The target is poly [ADP-ribose] polymerase from Emiliania huxleyi.

Target sequence: MVRVPASSDEHDHVESDFRRSISAFFLQSRYRSGQQPQVLVEAVHRVQNRPQWRRYCLLRDELRLRERAPDDAAAMRRFERERLYHGTDEATADKIAHNNFNRSFCGKNATRLGHGSYFALHAGYSLRYAPPDGRGVRRIYACRIYVTYKDSQAYPEYLISFRLDK

Starting minibinder: MNYFEELKKMSPEERHDLFHRIAKKLAKKLLKKGYSVEEINRRLSEYFIKNGLIDEDDPDVPEYFFFEVDGRTFVVQFRR

Structure prediction before any mutation:
């Protein structure tokens, strides 16, 4: 994983999307004024896993051809979503960065919590699955996902490390 | 059976375990009957809506749940 510089446009875009997503969830969950936790983003890391990214792209392109979409942009608008959130603990976050959400990661020593992956439009939902580590730092992946009834795949694009003050 | 009222009482971990058990059991059953992955994914999503496992307007519902059975990936889409 590569740290995204805090001064970069890439960092600003990822952090802004994340903050909007949490704020929308808190409003819908009826948090009272002054009772909403403060979100302190400590780092944004880009997941740079070329084999897994190439696999994601290959499978996505294969799906596009099967769906007979008029062009790549039309297919991507129908089936691919960006900024879907997945909360995780520290140990699992490292495994996802190296292995993606694949079966072999979950299969050999899977616990009850290792049997599936939720993805949410609102990062606030994903907070439930993002416990703090010993330093109070929580971890949520911002993912790119394509989904059809025939095939689906996720790629963890960014890891967002943050704290809640309250 | 309608799960809606029971879901309100569950922790996130309990909901995860319940969703996974239901989805896995149904996917295994349909695989034995010879259904395709596409047909199974469609039926999974319909089953969850029909049995009160999804409130499409609830912010506490995720967008997707991915899981594996027999080396194949399946998905429940929680929103229409």
């Amino acid at each position: 994983m590569v740290r995204v510089p805090a001064s970069s446009d890439e960092h600003d875009h990822v952090e802004s999307d994340f903050r909007r997503s949490i704020s929308a969830f808190f409003l819908q969950s009826r948090y009272r004024s002054g009772q909403q936790p403060q979100v302190l983003v400590e780092a944004v890391h880009r997941v740079q896993n070329r084999p897994q990214w190439r696999r994601y792209c290959l499978l996505r392109d294969e799906l596009r051809l099967r769906e007979r979409a008029p062009d790549d942009a039309a297919a991507m608008r129908r089936f691919e979503r960006e900024r879907l959130y997945h909360g995780t603990d520290e140990a699992t976050a490292d495994k996802i960065a190296h292995n993606n959400f694949n079966r072999s990661f979950c299969g050999k020593n899977a616990t009850r919590l290792g049997h599936g992956s939720y993805f949410a439009l609102h990062a606030g939902y994903s907070l439930r699955y993002a416990p703090p580590d010993g330093r109070g730092v929580r971890r949520i992946y911002a993912c790119r996902i394509y989904v059809t009834y025939k095939d689906s795949q996720a790629y963890p694009e960014y890891l967002i490390s943050f704290r809640l003050d309250k | 059976m309608n799960y809606f009222e029971e879901l309100k009482k569950m922790s996130p971990e309990e909901r995860h375990d319940l969703f996974h058990r239901i989805a896995k059991k149904l996917a295994k059953k349909l695989l034995k009957k010879g259904y395709s992955v596409e047909e199974i994914n469609r039926r999974l999503s319909e089953y969850f809506i029909k049995n009160g496992l999804i409130d499409e307007d609830d912010p506490d519902v995720p967008e997707y749940f991915f899981f594996e059975v027999d080396g194949r990936t399946f998905v429940v889409q929680f929103r229409r």

Every structure here, and every verdict on whether a mutation strengthens, weakens or maintains binding, is computed rather than measured.

We begin with R42->W + F66->N, which likely makes the binder far looser than the starting sequence, our working design. No reliable pose emerges, so we can only ask what was there before. R42, on the binder's third helix, lies against the target's Y149. F66, on its first strand, pairs its backbone with the target's S117 and sets its ring among F119, I145, V147 and S152. A small polar asparagine would fill that largely hydrophobic patch poorly, which makes it the natural suspect, though the mutations come together.

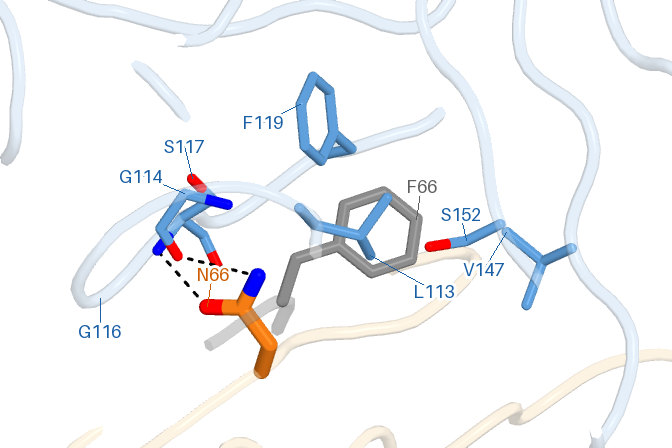
F66->N beside target residues including S117, F119, V147 and S152, with the old side chain in gray, the new one in orange and the target's residues in blue. Here and below, any dashes link polar atoms that lie close in one sampled model; the text counts only contacts that most of the models share.

Here's the takeaway for F19->Y + N41->Q: predicted binding deteriorates. On the second helix, tyrosine at 19 rests on the target's Y118 just as phenylalanine does. On the third, N41 hydrogen bonds to the backbone of the target's Y149, while the longer glutamine only grazes that loop. The binder's R42 also loses hold of Y149. Asparagine's shorter reach may be what this spot needs, and we keep the working design.

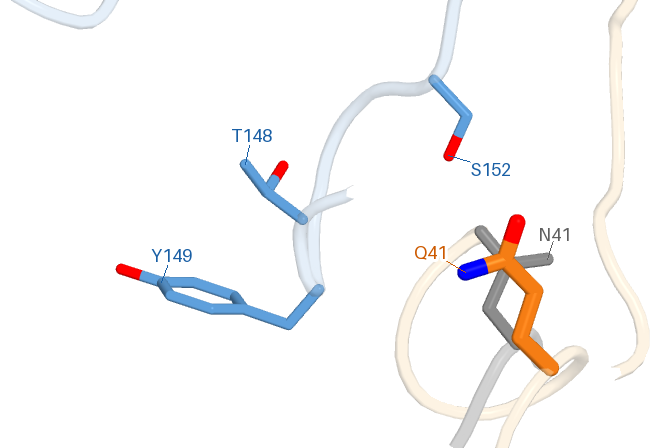
N41->Q near the target's T148, Y149 and S152.

The E38->D variant looks like a worse binder than the working design in the prediction. This third-helix residue still touches the target's Y149 and K150, and still carries a negative charge. The losses come elsewhere: the binder's Y64 leaves the target's I145, and its Q77 leaves V147. Perhaps the shorter side chain shifts how the binder sits, so we stay with glutamate.

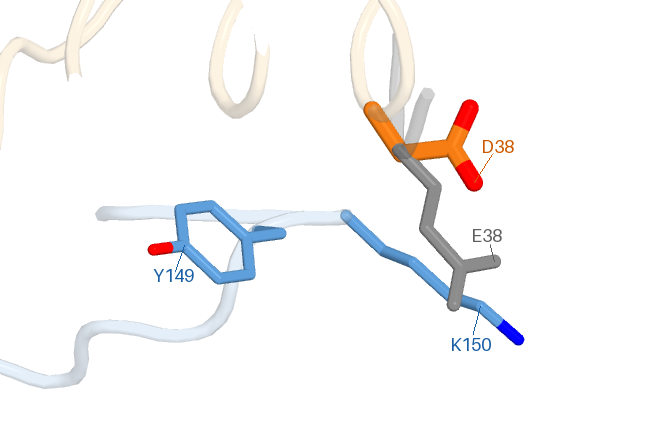
E38->D beside the target's Y149 and K150.

For Y64->L + F65->P, predicted binding to the target is much lower, and the model cannot place the binder with any certainty. Look at what these first-strand residues normally do. Y64 pairs its backbone with the target's F119, hydrogen bonds to R81, and leans on L84, I145 and V147. F65 covers the target's G116, S117 and Y118. Leucine has no hydroxyl to offer, and proline tends to distort a strand, so either could undo the pairing. We keep neither.

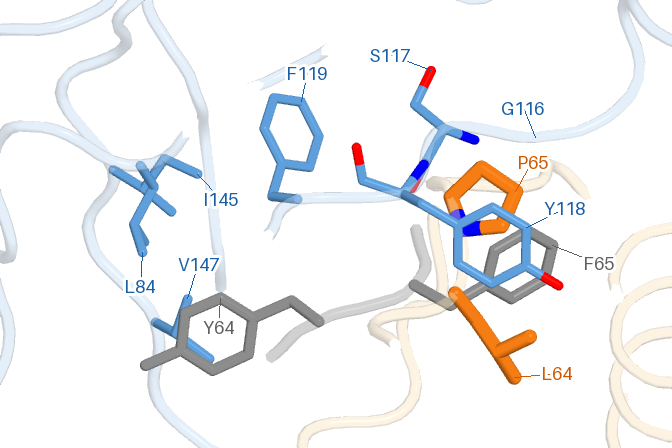
Y64->L + F65->P, laid onto the earlier design's pose, near the target's L84, G116 to F119, I145 and V147.

So here's the deal with P59->E + Y64->D: it is predicted to bind the target far worse, again without a dependable pose. The binder's P59 sits in a loop against the target's F25 and Q28, and glutamate gives up its rigid ring. Aspartate at 64 would put a charge beside the target's hydrophobic L84, I145 and V147. We drop both. Two poor designs now share the loss of Y64, which suggests that it matters, although neither changes it alone.

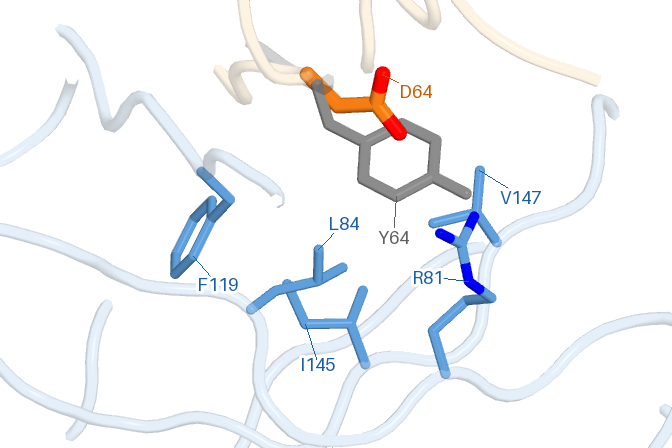
Y64->D, laid onto the earlier design's pose, near the target's R81, L84, F119, I145 and V147.

Engineered into the working design, D60->E + E68->N is predicted to tighten binding. In the binder's loop, D60 has a salt bridge to the target's R128. Glutamate keeps it, reaches R32 for another, hydrogen bonds to S29, and lies against F25 and Y31. Position 68, on the first strand, goes from brushing the target's N102 to having no consistent partner. The longer acid's reach is the more visible explanation, though we can't separate the two. This becomes the working design.

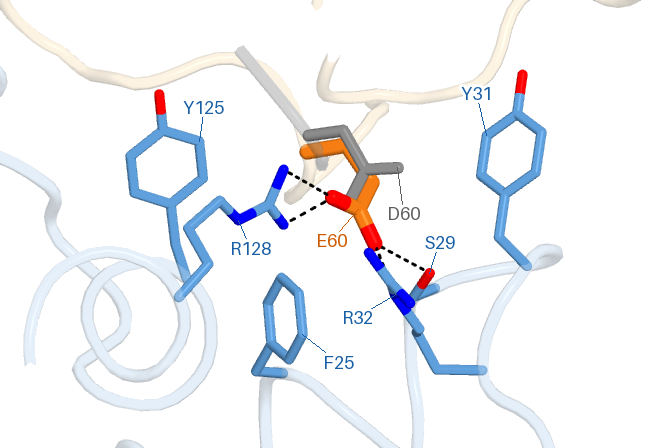
D60->E among the target's F25, S29, Y31, R32, Y125 and R128.

Next, K8->W + P12->Y likely makes the binder looser than that working design. Both original residues, on the first and second helices, only skim the target at this stage. Tryptophan now meets the target's Y31, and tyrosine meets Y125, R128 and Y129. But the binder's E60 loses its salt bridge to R128. The new rings may cost more by disturbing that pairing than they add in surface, and we leave them behind.

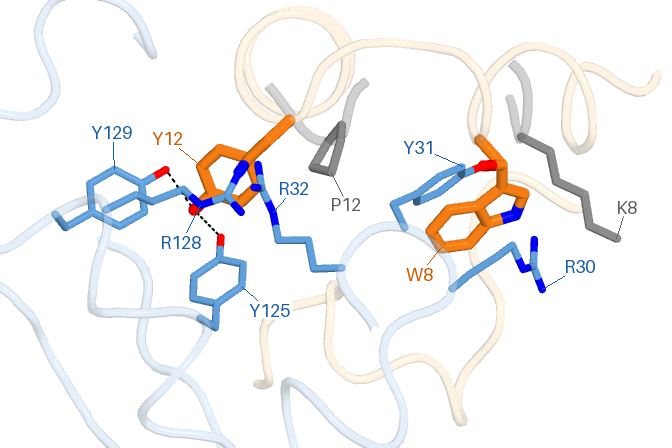
P12->Y + K8->W near the target's R30, Y31, R32, Y125, R128 and Y129.

The takeaway for H20->D is that predicted binding holds steady. This second-helix position stays against the target's H115, but its hydrogen bond moves from the backbone of H115 to that of G116. Meanwhile the binder's H16 picks up the target's H115, and its P59 slips off F25, S29 and H122. Gains and losses seem to cancel, so histidine stays.

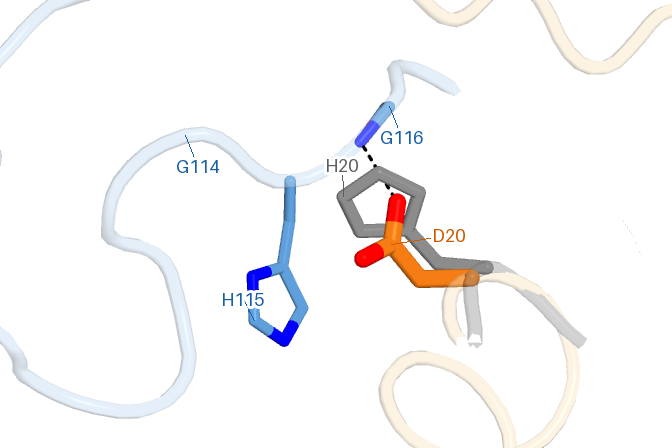
H20->D beside the target's G114, H115 and G116, with the old binder laid onto the new pose.

The F19->H + Q77->K variant looks, computationally, like a better binder than the working design, where F19 no longer has a stable partner. Histidine both rests on the target's Y118 and hydrogen bonds to it, a combination phenylalanine cannot supply. On the second strand, position 77 moves from the target's V147 to Y149, where lysine's long chain can lie along an aromatic ring. The binder's H16 also gains a hydrogen bond to the target's R112. Either mutation could be responsible, and both enter the working design.

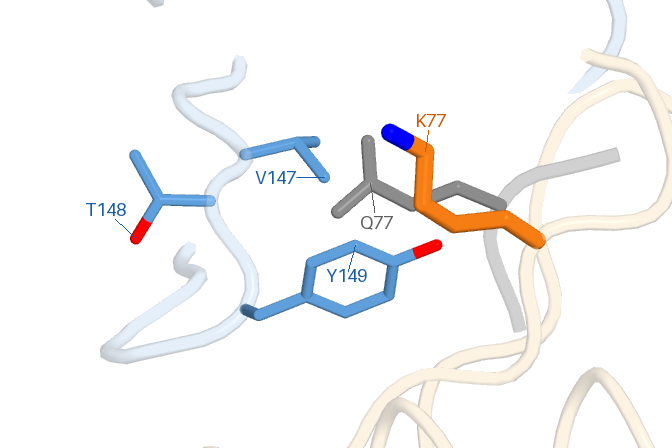
Q77->K near the target's V147, T148 and Y149.

For D17->Q, predicted binding is steady. That may surprise you, because D17, on the second helix, forms a salt bridge with the target's R112 and a hydrogen bond with H115. Neutral glutamine keeps neither, and the binder's H16 lets go of R112 too. The contacts don't explain the tolerance, though exposed polar pairs often add little when water can replace them. We retain aspartate.

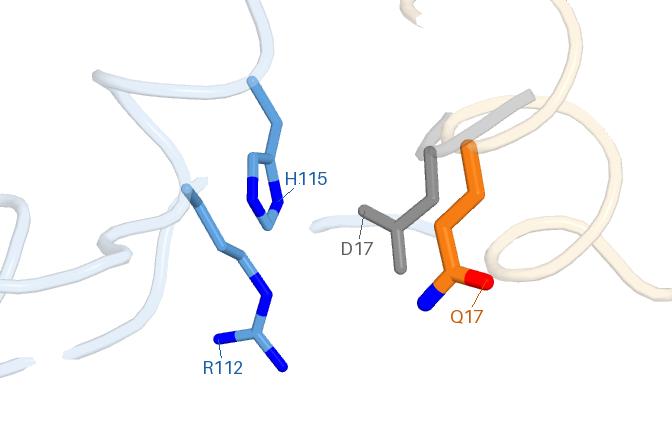
D17->Q near the target's R112 and H115.

Here's the deal with R42->Y: it is expected to bind about the same. Tyrosine lies against the target's Y149 as arginine does, and the binder's E63 regains a salt bridge to the target's R81. So position 42 apparently needs no positive charge and accepts a ring. That points further toward F66->N as the trouble in our first design, although tryptophan is bulkier than tyrosine. Arginine stays.

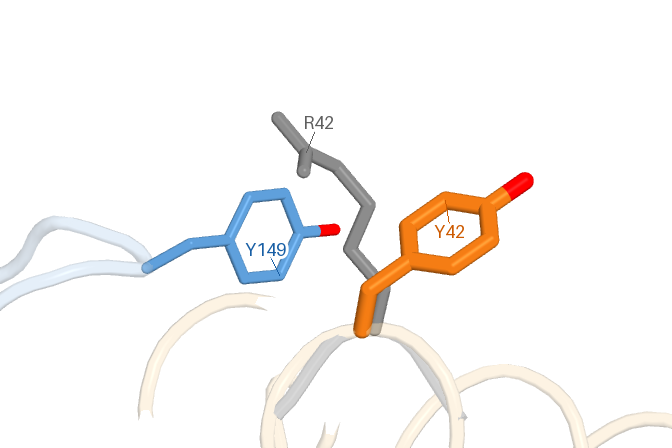
R42->Y against the target's Y149.

Introduced into the working design, E63->T is predicted to loosen binding. This first-strand residue keeps its backbone pairing with the target's F119, and trades side-chain packing on L121 for a hydrogen bond to that residue's backbone. Next door, the binder's P62 comes away from the target's A120 and Y125. A short, branched threonine may seat this stretch less well, and it cannot form the salt bridge to R81 that comes and goes with glutamate. We keep E63.

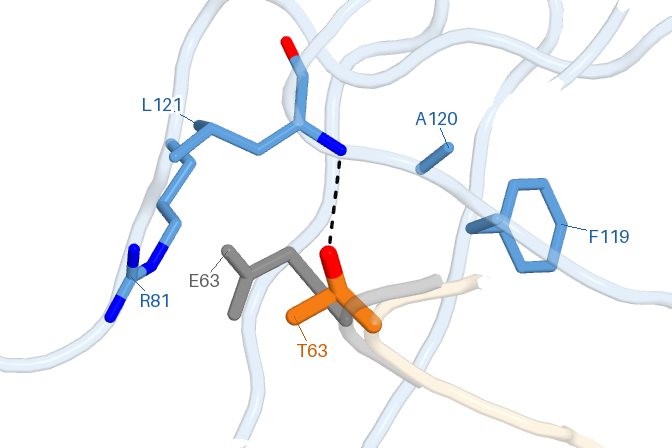
E63->T near the target's R81, F119, A120 and L121.

P62->N likely makes the binder neither tighter nor looser. Proline, in the loop just before the first strand, touches the target's Y118, A120 and Y125, while asparagine touches only Y118. The contacts with A120 and Y125 therefore seem dispensable on their own, which cautions us against blaming their loss for the threonine result. The working design is unchanged.

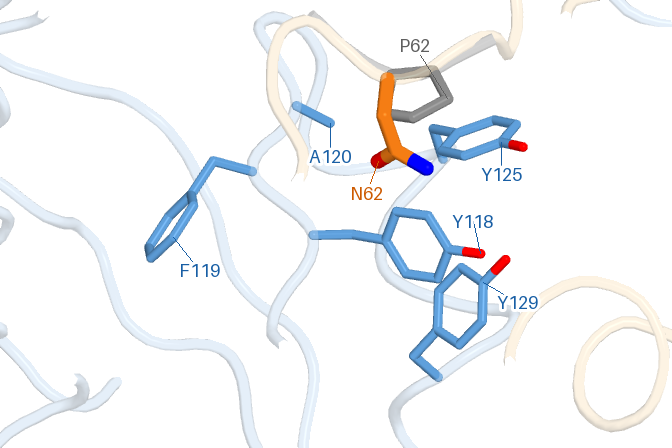
P62->N near the target's Y118, A120 and Y125.

Now the takeaway for P62->D + V75->L: predicted binding deteriorates sharply. Aspartate, like asparagine, keeps only the target's Y118, and leucine on the second strand touches V147 as valine does. Around them, the binder's F66 loses the target's V147 and gains F105, while E60 loses F25 and E63 loses L121. Since asparagine is tolerated at 62, we might suspect the added charge, or leucine crowding F66. This design can't tell us which, and we discard both.

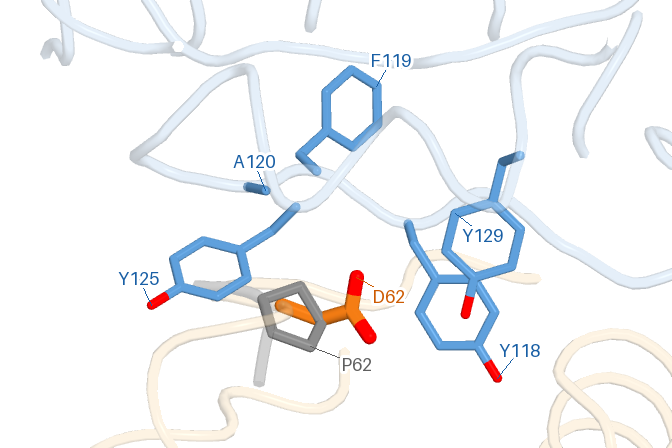
P62->D near the target's Y118, A120 and Y125.

We return to H20->D, and this time the variant looks like a better binder than the working design in the model. Here histidine's hydrogen bond goes to the backbone of the target's G114. Aspartate again bonds to the backbone of G116 and stays against H115, while the binder's K24 takes over G114 and its E63 recovers the salt bridge to R81. A carboxylate is well suited to a backbone NH, but it makes the same contacts as in the earlier, neutral attempt. The difference presumably lies in the background, which now includes H19 and K77. We carry D20 forward.

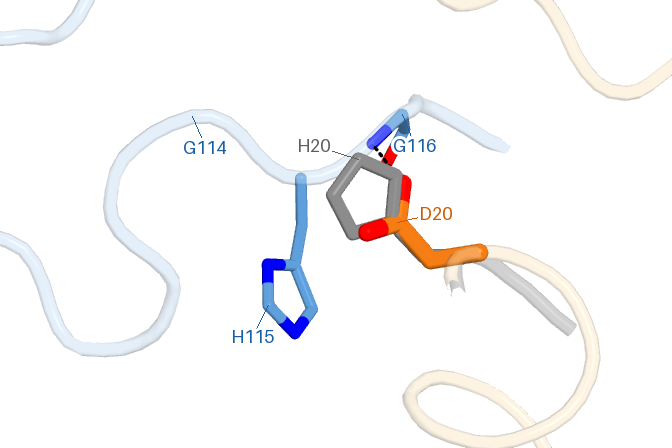
H20->D beside the target's G114, H115 and G116.

For K24->N, computed binding holds level. The shorter side chain, on the second helix, gives up lysine's hydrogen bond to the backbone of the target's G114, and the binder's D17 loses its bond to H115. So the new lysine contact is probably not the main reason D20 helps. Lysine remains in the working design.

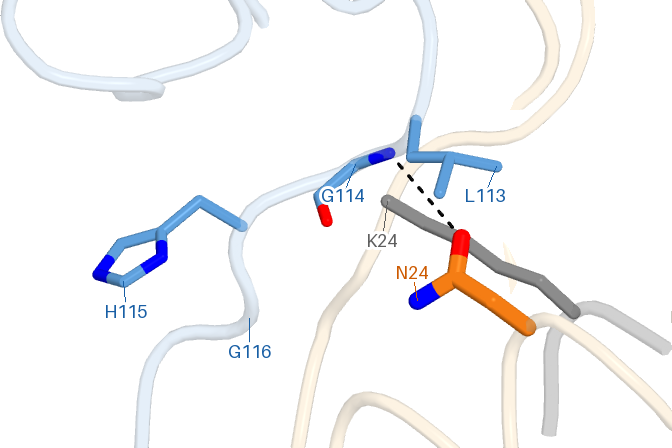
K24->N near the target's L113, G114, H115 and G116.

So here's the deal with E13->Y + P62->W: it is predicted to bind worse. Tyrosine on the second helix keeps glutamate's contact with the target's R112 and adds Y129. Tryptophan keeps proline's partners and spreads onto the target's F119, S126 and Y129. Yet the binder's E60 comes off the target's F25, and E63 comes off L121. As with the rings at 8 and 12, extra bulk may be displacing useful neighbors. We take neither mutation.

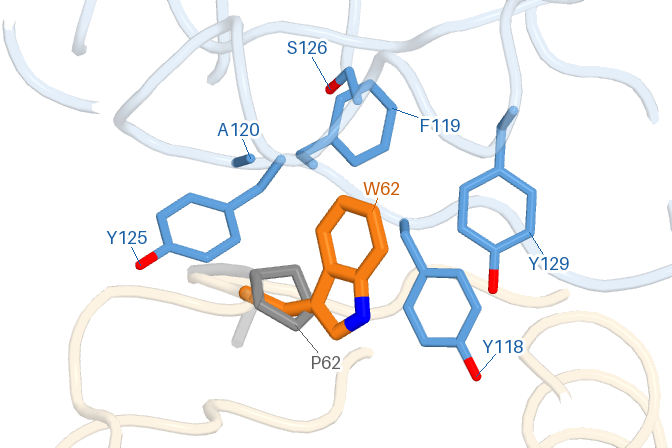
P62->W among the target's Y118, F119, A120, Y125, S126 and Y129.

Built into the working design, E13->Q is expected to preserve binding. Glutamine lies against the target's R112 as glutamate does, so the charge seems unimportant here. The binder's H16 gains a backbone hydrogen bond to the target's Y118, while its E63 loses L121, which suggests that losing L121 alone is tolerable. We keep glutamate.

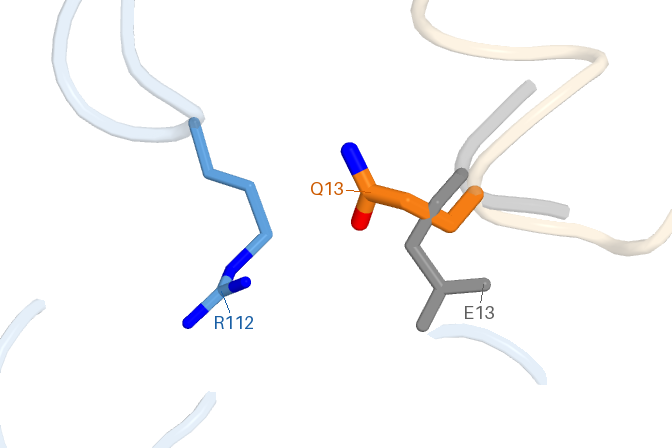
E13->Q beside the target's R112.

The best design overall therefore carries F19->H + H20->D + D60->E + E68->N + Q77->K. It is predicted to bind far better than the start, with a confidently modelled interface in which N68 now hydrogen bonds to the backbone of the target's N102.

Final sequence: MNYFEELKKMSPEERHDLHDRIAKKLAKKLLKKGYSVEEINRRLSEYFIKNGLIDEDDPEVPEYFFFNVDGRTFVVKFRR

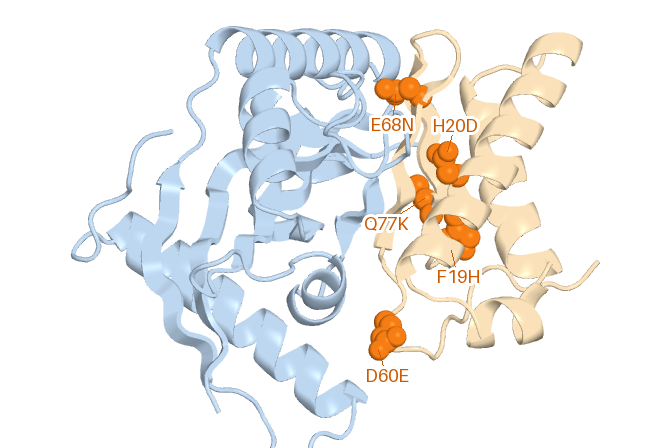
The whole final complex, with the target in pale blue, the binder in pale orange and the side chains that differ from the start as orange spheres.

So what does this target want? The predictions favor a binder strand, positions 63 to 66, paired with the target's S117 and F119. They favor a long acid at 63 near the target's R81, and aromatic rings at 64, 65 and 66 covering L84, Y118, F119, I145 and V147, though our evidence for the rings comes from paired mutations.

Around that strand, they favor polar side chains of the right length. On the binder, that means glutamate at 60 reaching the target's R128, histidine at 19 on Y118, and aspartate at 20 against the backbone of G116. The target's Y149 is best served by glutamate at 38, asparagine at 41 and lysine at 77. Of these, only 20 and 38 are tested alone, and the benefit at 20 depends on its background. Binder positions 13, 17, 24, 42 and 62 each accept a substitution with little predicted effect.

The predictions argue against proline in the strand, small polar residues in place of its rings, shorter side chains at 38 or 63, and the combination of aspartate at 62 with leucine at 75. They also discourage piling large aromatics around the target's Y125 and Y129, where more contact comes with weaker predicted binding.